Mutations in a nanobody directed at a Burkholderia LprI-domain protein

The target was the lysozyme inhibitor LprI N-terminal domain-containing protein of Burkholderia ambifaria, possibly represented by a single domain. Its site spanned helices and neighbouring loops bearing both hydrophobic and charged side chains.

Target sequence: MAALVFIIFNHWQVFAASISDDAFERCLARTQKDRLSCESDCGLILQGCYEEGISEATEKSDVLQSKIASKSGGACSTLASVYIEDAKVMERDISRRAALLPGWVASELSLNFARQRLSNLRAIEKSCRQLK

Starting nanobody (VHH): QVQLVESGGGLVQAGGSLRLSCAASGSTSNILLMGWYRQAPGKQRELVAVILRSGKTFYADSVEGRSTISSDNAKNTVYLQLSSLKPEDTAVYYCNAEVPSPRLPFSVEFYWGQGTQVTVSS

Modelled complex:
């Protein structure tokens, strides 16, 4: 859809950032009308946006891990793999505990975990690229 | 509970500018996003602009390039700067806040202001 692309010149004022926004923020924009006009269980639409954001960040992390494994020496490949493994273990334990808390704590934290994991992998990739 | 109060509407000539303000009070810490909507006589309420807690913004196509939404977190206030105004921008402008429930999962609340009239003469 042309409106989703926002790459037409007259959309640059949405702060090109909307084009670079992650899936969570794009989903918020895309589903705004639906969330506002929803008759019941409207938070499920919002939860779907959290899930899209988590999925995109996770997919990007998996792609980046593969890039590091294919383009970096063994030490860097191991660092990325160990980081991801350890992060997922910690994230799983904390998310289980957060699910017992009220409101949106679990969803917010899960999104933050996925975003942070991607951010840290980008830092690893950058540092490892400089060693080549 | 969140209360929203709009101000800044009025009569302006085509090509002119206005800045609308929306002051939020009450339990504002859980606001996920705030937005501006407008409703012209006989039309459905439509989105104008949204600003997220993160500061990211989204705009409707109809006001693209002619509006800027911003926030002053110290004052719990969101602004909508309208420029190059056209007669078709004439509407009541409403501020809205989307607040995920602090207690119930998968529950959201929406709060609306009273509206402020913008009238653009040709």
């Amino acid at each position: 859809m042309a409106a989703l692309v926002f790459i037409i010149f007259n959309h640059w004022q949405v702060f090109a950032a909307s084009i670079s926004d992650d899936a969570f923020e794009r989903c918020l924009a895309r589903t705004q009308k639906d969330r506002l006009s929803c008759e019941s269980d409207c938070g499920l639409i919002l939860q779907g946006c959290y899930e899209e954001g988590i999925s995109e960040a996770t997919e990007k992390s998996d792609v980046l891990q593969s890039k590091i494994a294919s383009k970096s020496g063994g030490a860097c490949s191991t660092l990325a793999s160990v980081y991801i493994e350890d992060a997922k273990v910690m994230e799983r334990d904390i998310s289980r505990r957060a699910a017992l808390l009220p409101g949106w704590v679990a969803s917010e934290l899960s999104l933050n975990f996925a975003r942070q994991r991607l951010s840290n992998l980008r830092a690893i990739e950058k540092s490892c690229r400089q060693l080549k | 509970q969140v209360q929203l109060v709009e101000s800044g509407g009025g009569l302006v000539q085509a090509g002119g500018s206005l800045r609308l303000s929306c002051a939020a009070s009450g339990s504002t810490s859980n606001i996920l996003l705030m937005g501006w909507y407008r409703q012209a006589p006989g039309k459905q309420r439509e989105l104008v602009a949204v600003i997220l807690r993160s500061g990211k913004t989204f705009y409707a196509d109809s006001v693209e390039g002619r509006s800027t939404i911003s926030s002053d977190n110290a004052k719990n206030t969101v602004y909508l700067q309208l420029s190059s105004l056209k007669p078709e921008d004439t509407a009541v402008y409403y501020c809205n806040a989307e607040v995920p429930s602090p207690r119930l999962p998968f529950s959201v609340e929406f709060y609306w202001g009273q509206g402020t009239q913008v009238t653009v003469s040709s």

All structures were predicted, and the binding outcomes were computed from their interfaces rather than measured. Residues are numbered sequentially along each chain, not by an antibody scheme. Each nanobody mutant was made from and compared with the reference, meaning the best design up to that point.

The first mutant was Leu33Ser + Pro100Trp + Arg103Leu. In CDR1, Leu33 had grazed target Gln32 and Arg35. In CDR3, Pro100 had rested on target Leu46 and Trp104, and Arg103 had shared a backbone hydrogen bond with target Gly103. Predicted binding was much weaker. Trp100 reached target Trp104 and Glu108, but the nanobody shifted, losing that hydrogen bond and CDR2 packing against target Asp21 and Glu25. The bulky indole may have displaced it, although no mutation was isolated.

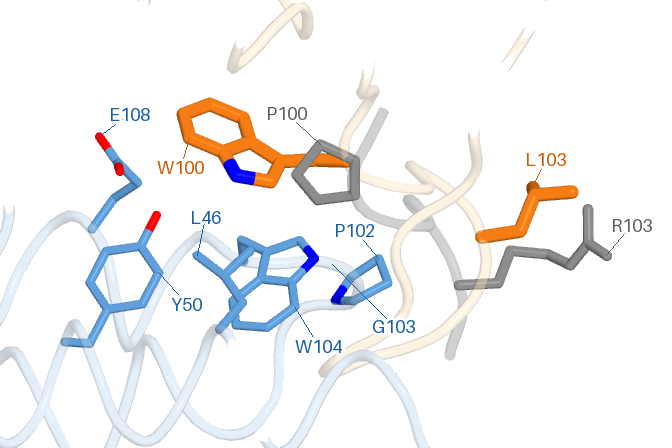
Pro100Trp and Arg103Leu are shown near target Leu46, Gly103, Trp104 and Glu108, with old side chains gray, new ones orange and target residues blue. Only one of the repeated predictions is pictured each time, with dashes for its possible hydrogen bonds; the text goes by what most predictions agree on, which may be fewer bonds.

Pro100Leu alone replaced the proline lying against target Leu46 and Trp104. This mutant scored above the starting design and became the reference. In an adjusted pose, Leu100 kept target Trp104 but left Leu46, and nanobody Phe106 also met that tryptophan. Exchanging a rigid ring for a flexible aliphatic chain probably let CDR3 settle around the indole.

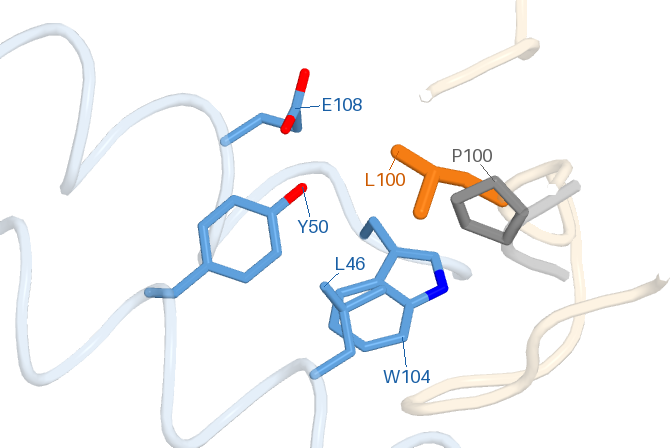
Pro100Leu is shown with target Leu46, Tyr50, Trp104 and Glu108.

Glu98Trp + Ser107Ile altered CDR3, where Glu98 had formed a salt bridge with target Arg35 and the Ser107 backbone had hydrogen-bonded to target Trp104. The pair was predicted to be strongly deleterious. The mutant could not be placed reliably on the target, so its contacts were unknown. Replacing the arginine's acidic partner with a large neutral ring was a plausible cause.

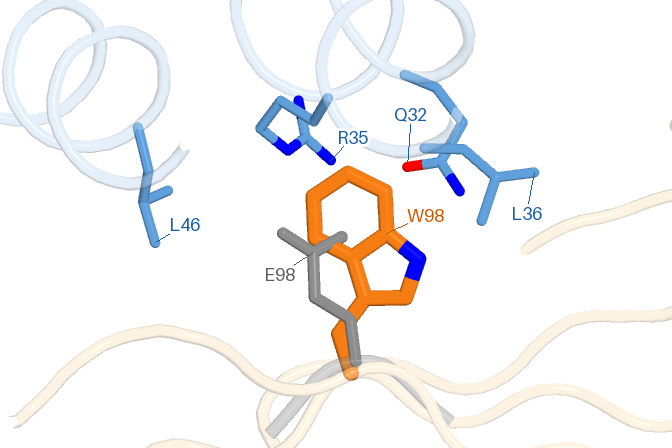
Glu98Trp is overlaid on the reference pose beside target Gln32, Arg35, Leu36 and Leu46.

Phe110Gly changed a CDR3 residue that had covered target Arg35 and Leu36. It was predicted to weaken binding. Gly110 made no persistent contact, and new packing between nanobody Leu32 and target Phe24 did not compensate. This patch appeared to need hydrophobic cover, though glycine may also have loosened the loop.

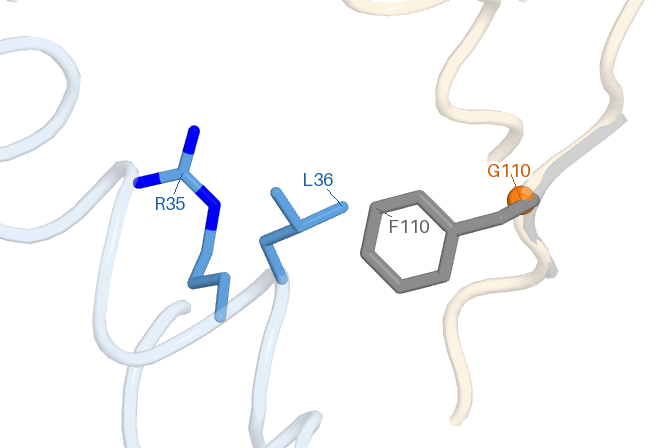
Phe110Gly is shown with target Arg35 and Leu36.

In Phe58Tyr + Val108Leu, the original CDR2 phenylalanine had touched target Ala29, and the CDR3 valine target Cys42. The mutant outperformed the reference in silico, and both mutations were carried forward. Tyr58 kept its packing and added a hydrogen bond to target Asp21. Leu108 reached target Arg35, Gly43, Leu46 and Trp104, while nanobody Arg103 lost its backbone hydrogen bond. Fuller packing by the longer leucine, the new hydroxyl, or both could explain the gain.

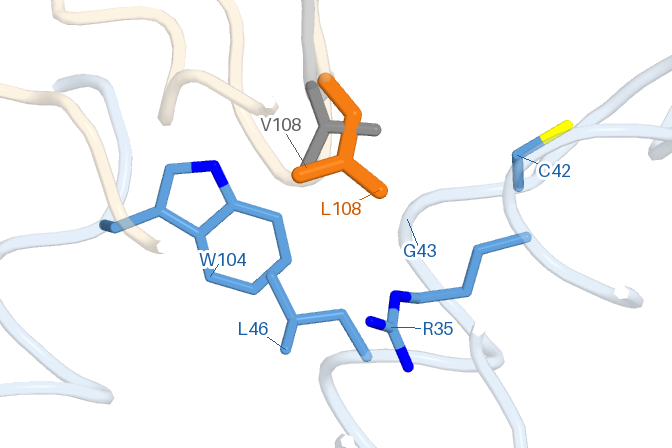
Val108Leu is shown among target Arg35, Cys42, Gly43, Leu46 and Trp104.

Leu32Val + Glu98Trp + Leu100Val came next. Leu32 in CDR1 had contacted target Leu28 and Leu46, Glu98 had paired with target Arg35, and Leu100 had lain against target Trp104 and Glu108. The mutant scored far below the reference, and no dependable binding geometry emerged. The recurrence of Glu98Trp pointed to the salt bridge, but shortening both leucines could also have cost packing.

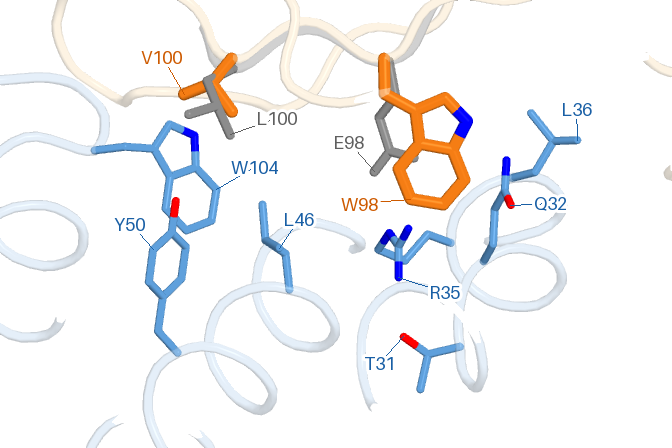
Glu98Trp and Leu100Val are overlaid on the reference pose near target Arg35, Leu36, Leu46 and Trp104.

Pro102Tyr + Arg103Phe put aromatic rings at CDR3 positions that had only brushed target Pro102 and Gly103. The change was predicted to be neutral and was not kept. Tyr102 lay against target Gly103, Trp104 and Val105, whereas Phe103 found no steady partner. The added packing may have been offset as Leu100 lost target Glu108 and Leu108 lost target Arg35.

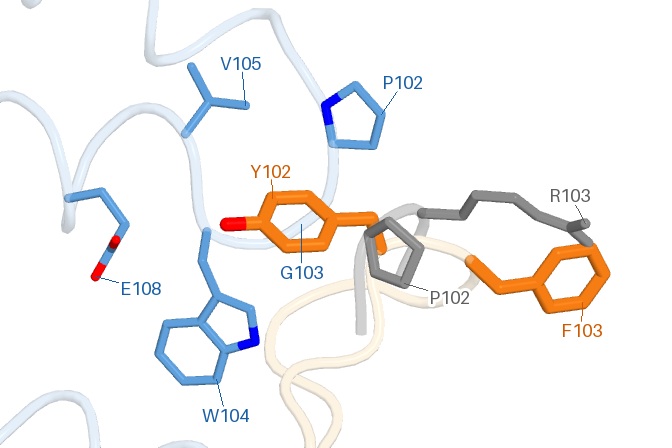
Pro102Tyr and Arg103Phe are shown with target Pro102, Gly103, Trp104, Val105 and Glu108.

Tyr58Phe + Ser101Asn reverted the tyrosine that contacted target Asp21 and Ala29, and replaced a CDR3 serine at the fringe of target Gly103 and Trp104. Predicted binding was about the same, and the reference stood. Phe58 retained the alanine contact without the hydrogen bond, and Asn101 remained peripheral. The hydroxyl thus seemed dispensable, suggesting, without proving, that Val108Leu had mattered more in the earlier pair.

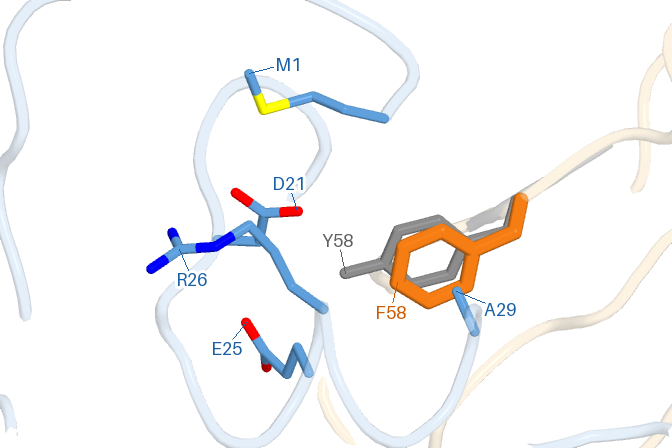
Tyr58Phe is shown near target Asp21, Glu25, Arg26 and Ala29.

Leu104Ile + Pro105Arg + Phe110Leu changed two CDR3 residues that had skimmed target Gly103, together with the ring over target Arg35 and Leu36. The combination was predicted to strengthen binding and became the reference. The pose moved, Arg105 lay against target Pro102, Leu110 kept target Leu36, and Ile104 stayed marginal. The arginine's long side chain may have extended the interface along the target loop, although its share could not be separated from the others.

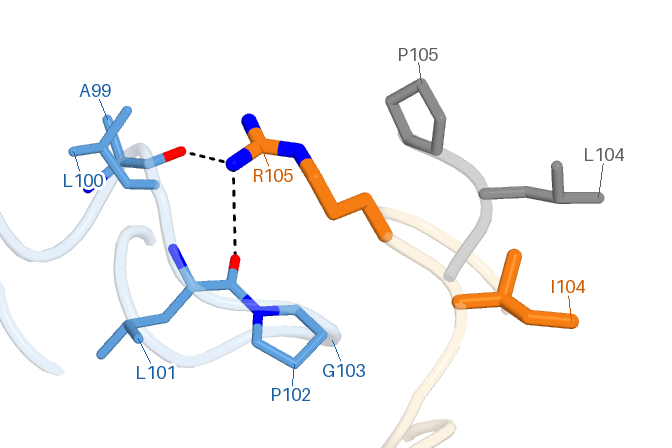
Pro105Arg and Leu104Ile are shown beside target residues Ala99 to Gly103.

In Lys56Arg + Leu100Arg + Arg103Tyr, the CDR2 lysine had touched target Asp21, the leucine target Trp104 and Glu108, and the arginine, faintly, target Pro102 and Gly103. This mutant underperformed in silico. It nevertheless gained salt bridges from Arg56 to target Asp21 and from Arg100 to target Glu108, and Arg100 hydrogen-bonded to target Tyr50. Tyr103 remained peripheral. Nanobody Arg53 lost its own bridge to target Glu108, so Arg100 may merely have displaced an existing partner while bringing charge into a largely hydrophobic patch.

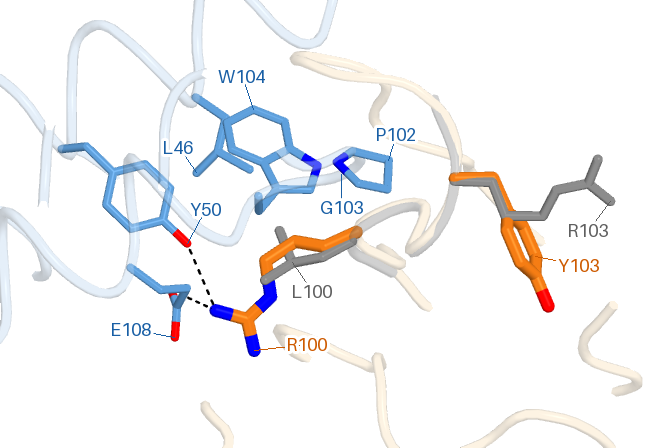
Leu100Arg and Arg103Tyr are shown with target Leu46, Tyr50, Pro102, Gly103, Trp104 and Glu108.

Glu98Leu + Arg105Gln replaced the partners of target Arg35 and Pro102, respectively. Predicted binding was far weaker, and the mutant's position on the target was uncertain. Leucine is much smaller than tryptophan, so lost charge at position 98 explained the repeated result better than bulk did, although that position was never mutated alone.

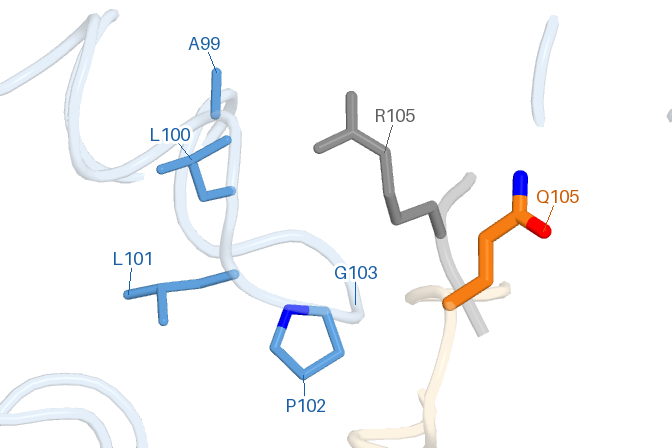
Arg105Gln is overlaid on the reference pose beside target residues Ala99 to Gly103.

Pro102Ser + Arg105Pro changed a proline at the edge of target Pro102 and Gly103, and reverted the arginine resting on target Pro102. The mutant scored below the reference. Both new residues made only glancing contact with that loop. This supported a packing role for Arg105, though the serine may also have altered the shape of CDR3.

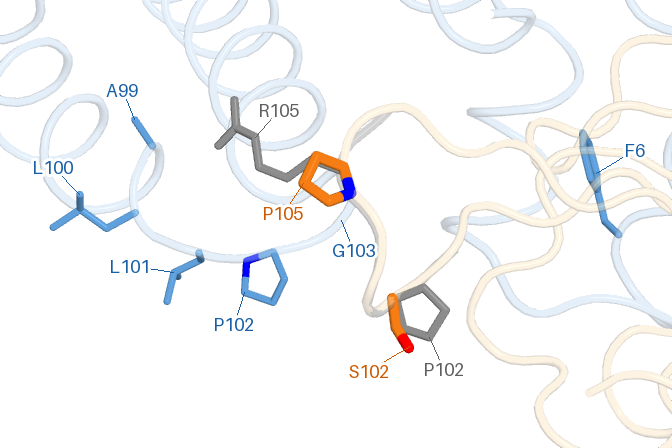
Arg105Pro and Pro102Ser are shown with target Phe6 and Ala99 to Gly103.

Leu33Tyr + Leu52Glu replaced one leucine that had barely reached target Gln32 and Arg35 and another, in CDR2, that had sat against target Glu25 and Leu28. The pair was predicted to weaken binding greatly, and no reliable complex was obtained. Glu52 would probably have sacrificed hydrophobic contact and repelled target Glu25, while crowding by Tyr33 could not be excluded.

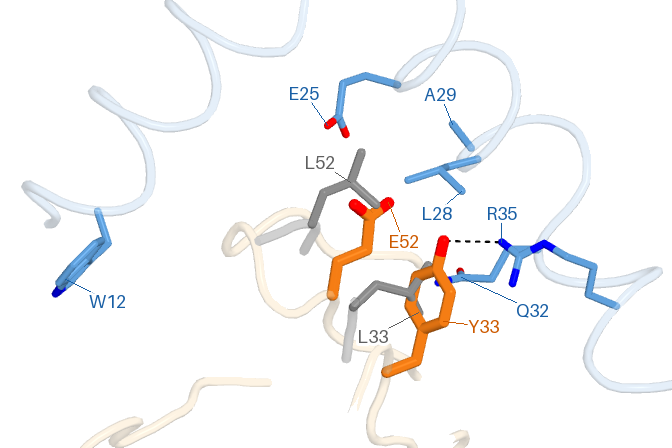
Leu52Glu and Leu33Tyr are overlaid on the reference pose near target Glu25, Leu28, Gln32 and Arg35.

Lys56Thr + Pro102Asp exchanged the lysine against target Asp21 and the proline bordering target Pro102 and Gly103. The mutant scored about level with the reference and was not adopted. In a shifted pose, Thr56 hydrogen-bonded to target Glu25, Tyr58 lost its bond to target Asp21, and Asp102 stayed at the margin. One polar contact may simply have replaced another.

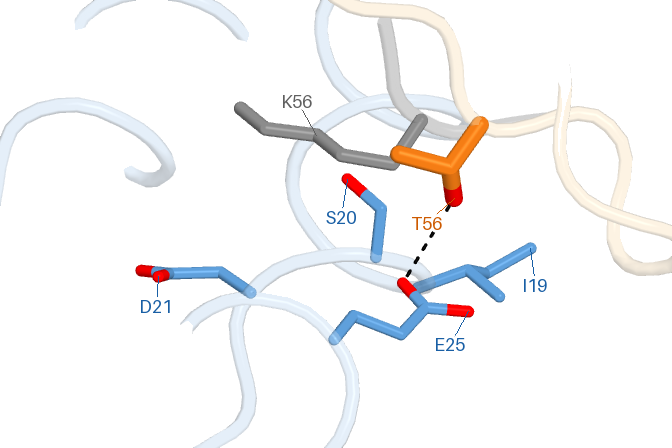
Lys56Thr is shown with target Ile19, Ser20, Asp21 and Glu25.

In Lys56Arg + Ser101Asn + Leu110Phe, the lysine had contacted target Asp21, the serine had grazed target Gly103 and Trp104, and the leucine had covered target Leu36. Predicted binding was essentially unchanged, and the reference was retained. Arg56 formed a salt bridge with target Glu25 and a hydrogen bond to the target Ser20 backbone, Phe110 regained target Arg35, and Asn101 stayed peripheral. The contacts did not explain why these additions brought no gain.

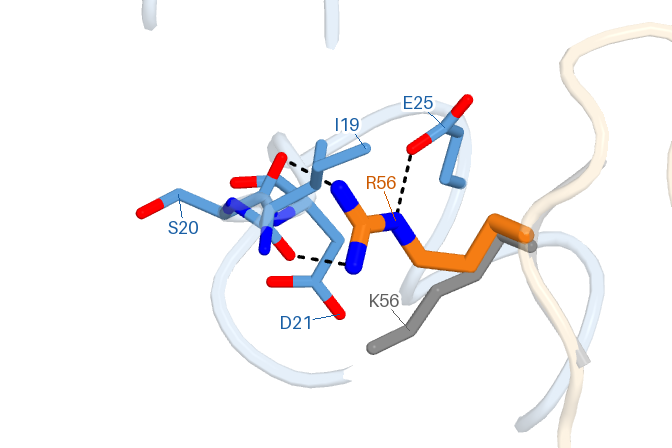
Lys56Arg is shown with target Ile19, Ser20, Asp21 and Glu25.

The best design overall carried Phe58Tyr + Pro100Leu + Leu104Ile + Pro105Arg + Val108Leu + Phe110Leu. Its predicted binding was much stronger than that of the starting nanobody, and its interface was modelled with confidence.

Final sequence: QVQLVESGGGLVQAGGSLRLSCAASGSTSNILLMGWYRQAPGKQRELVAVILRSGKTYYADSVEGRSTISSDNAKNTVYLQLSSLKPEDTAVYYCNAEVLSPRIRFSLELYWGQGTQVTVSS

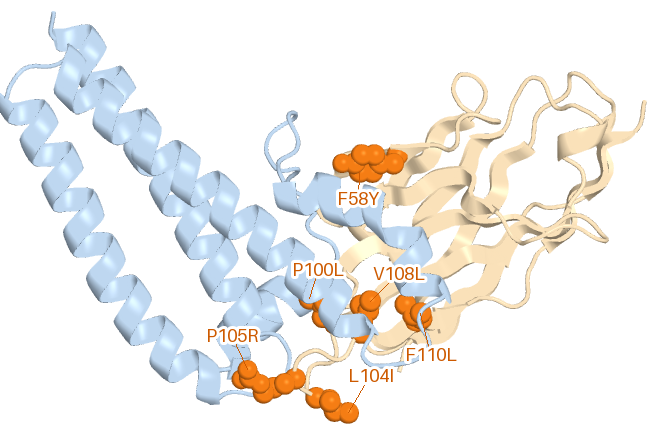
The final complex is shown with the target pale blue, the nanobody pale orange and side chains that differ from the start as orange spheres.

The predictions favored a binder with an acidic residue at position 98 facing target Arg35, surrounded by hydrophobic packing. This meant leucine at 100 against target Trp104 alongside nanobody Phe106, probably leucine at 108, and leucine or phenylalanine at 110 over target Leu36. They also appeared to favor leucine at 52 against target Leu28 and arginine at 105 against target Pro102. Further contacts came from residues that were never varied, including nanobody Tyr37 with target Gln32, and nanobody Ile31, Met34 and Arg53 with target Trp12.

Binder positions 56, 58 and 101 to 103 tolerated some substitutions, but extra contacts there did not reliably improve predicted binding. The predictions disfavored glycine at 110 and, on the evidence of combined mutations, loss of the charge at 98, an acid at 52, and tryptophan or arginine at 100.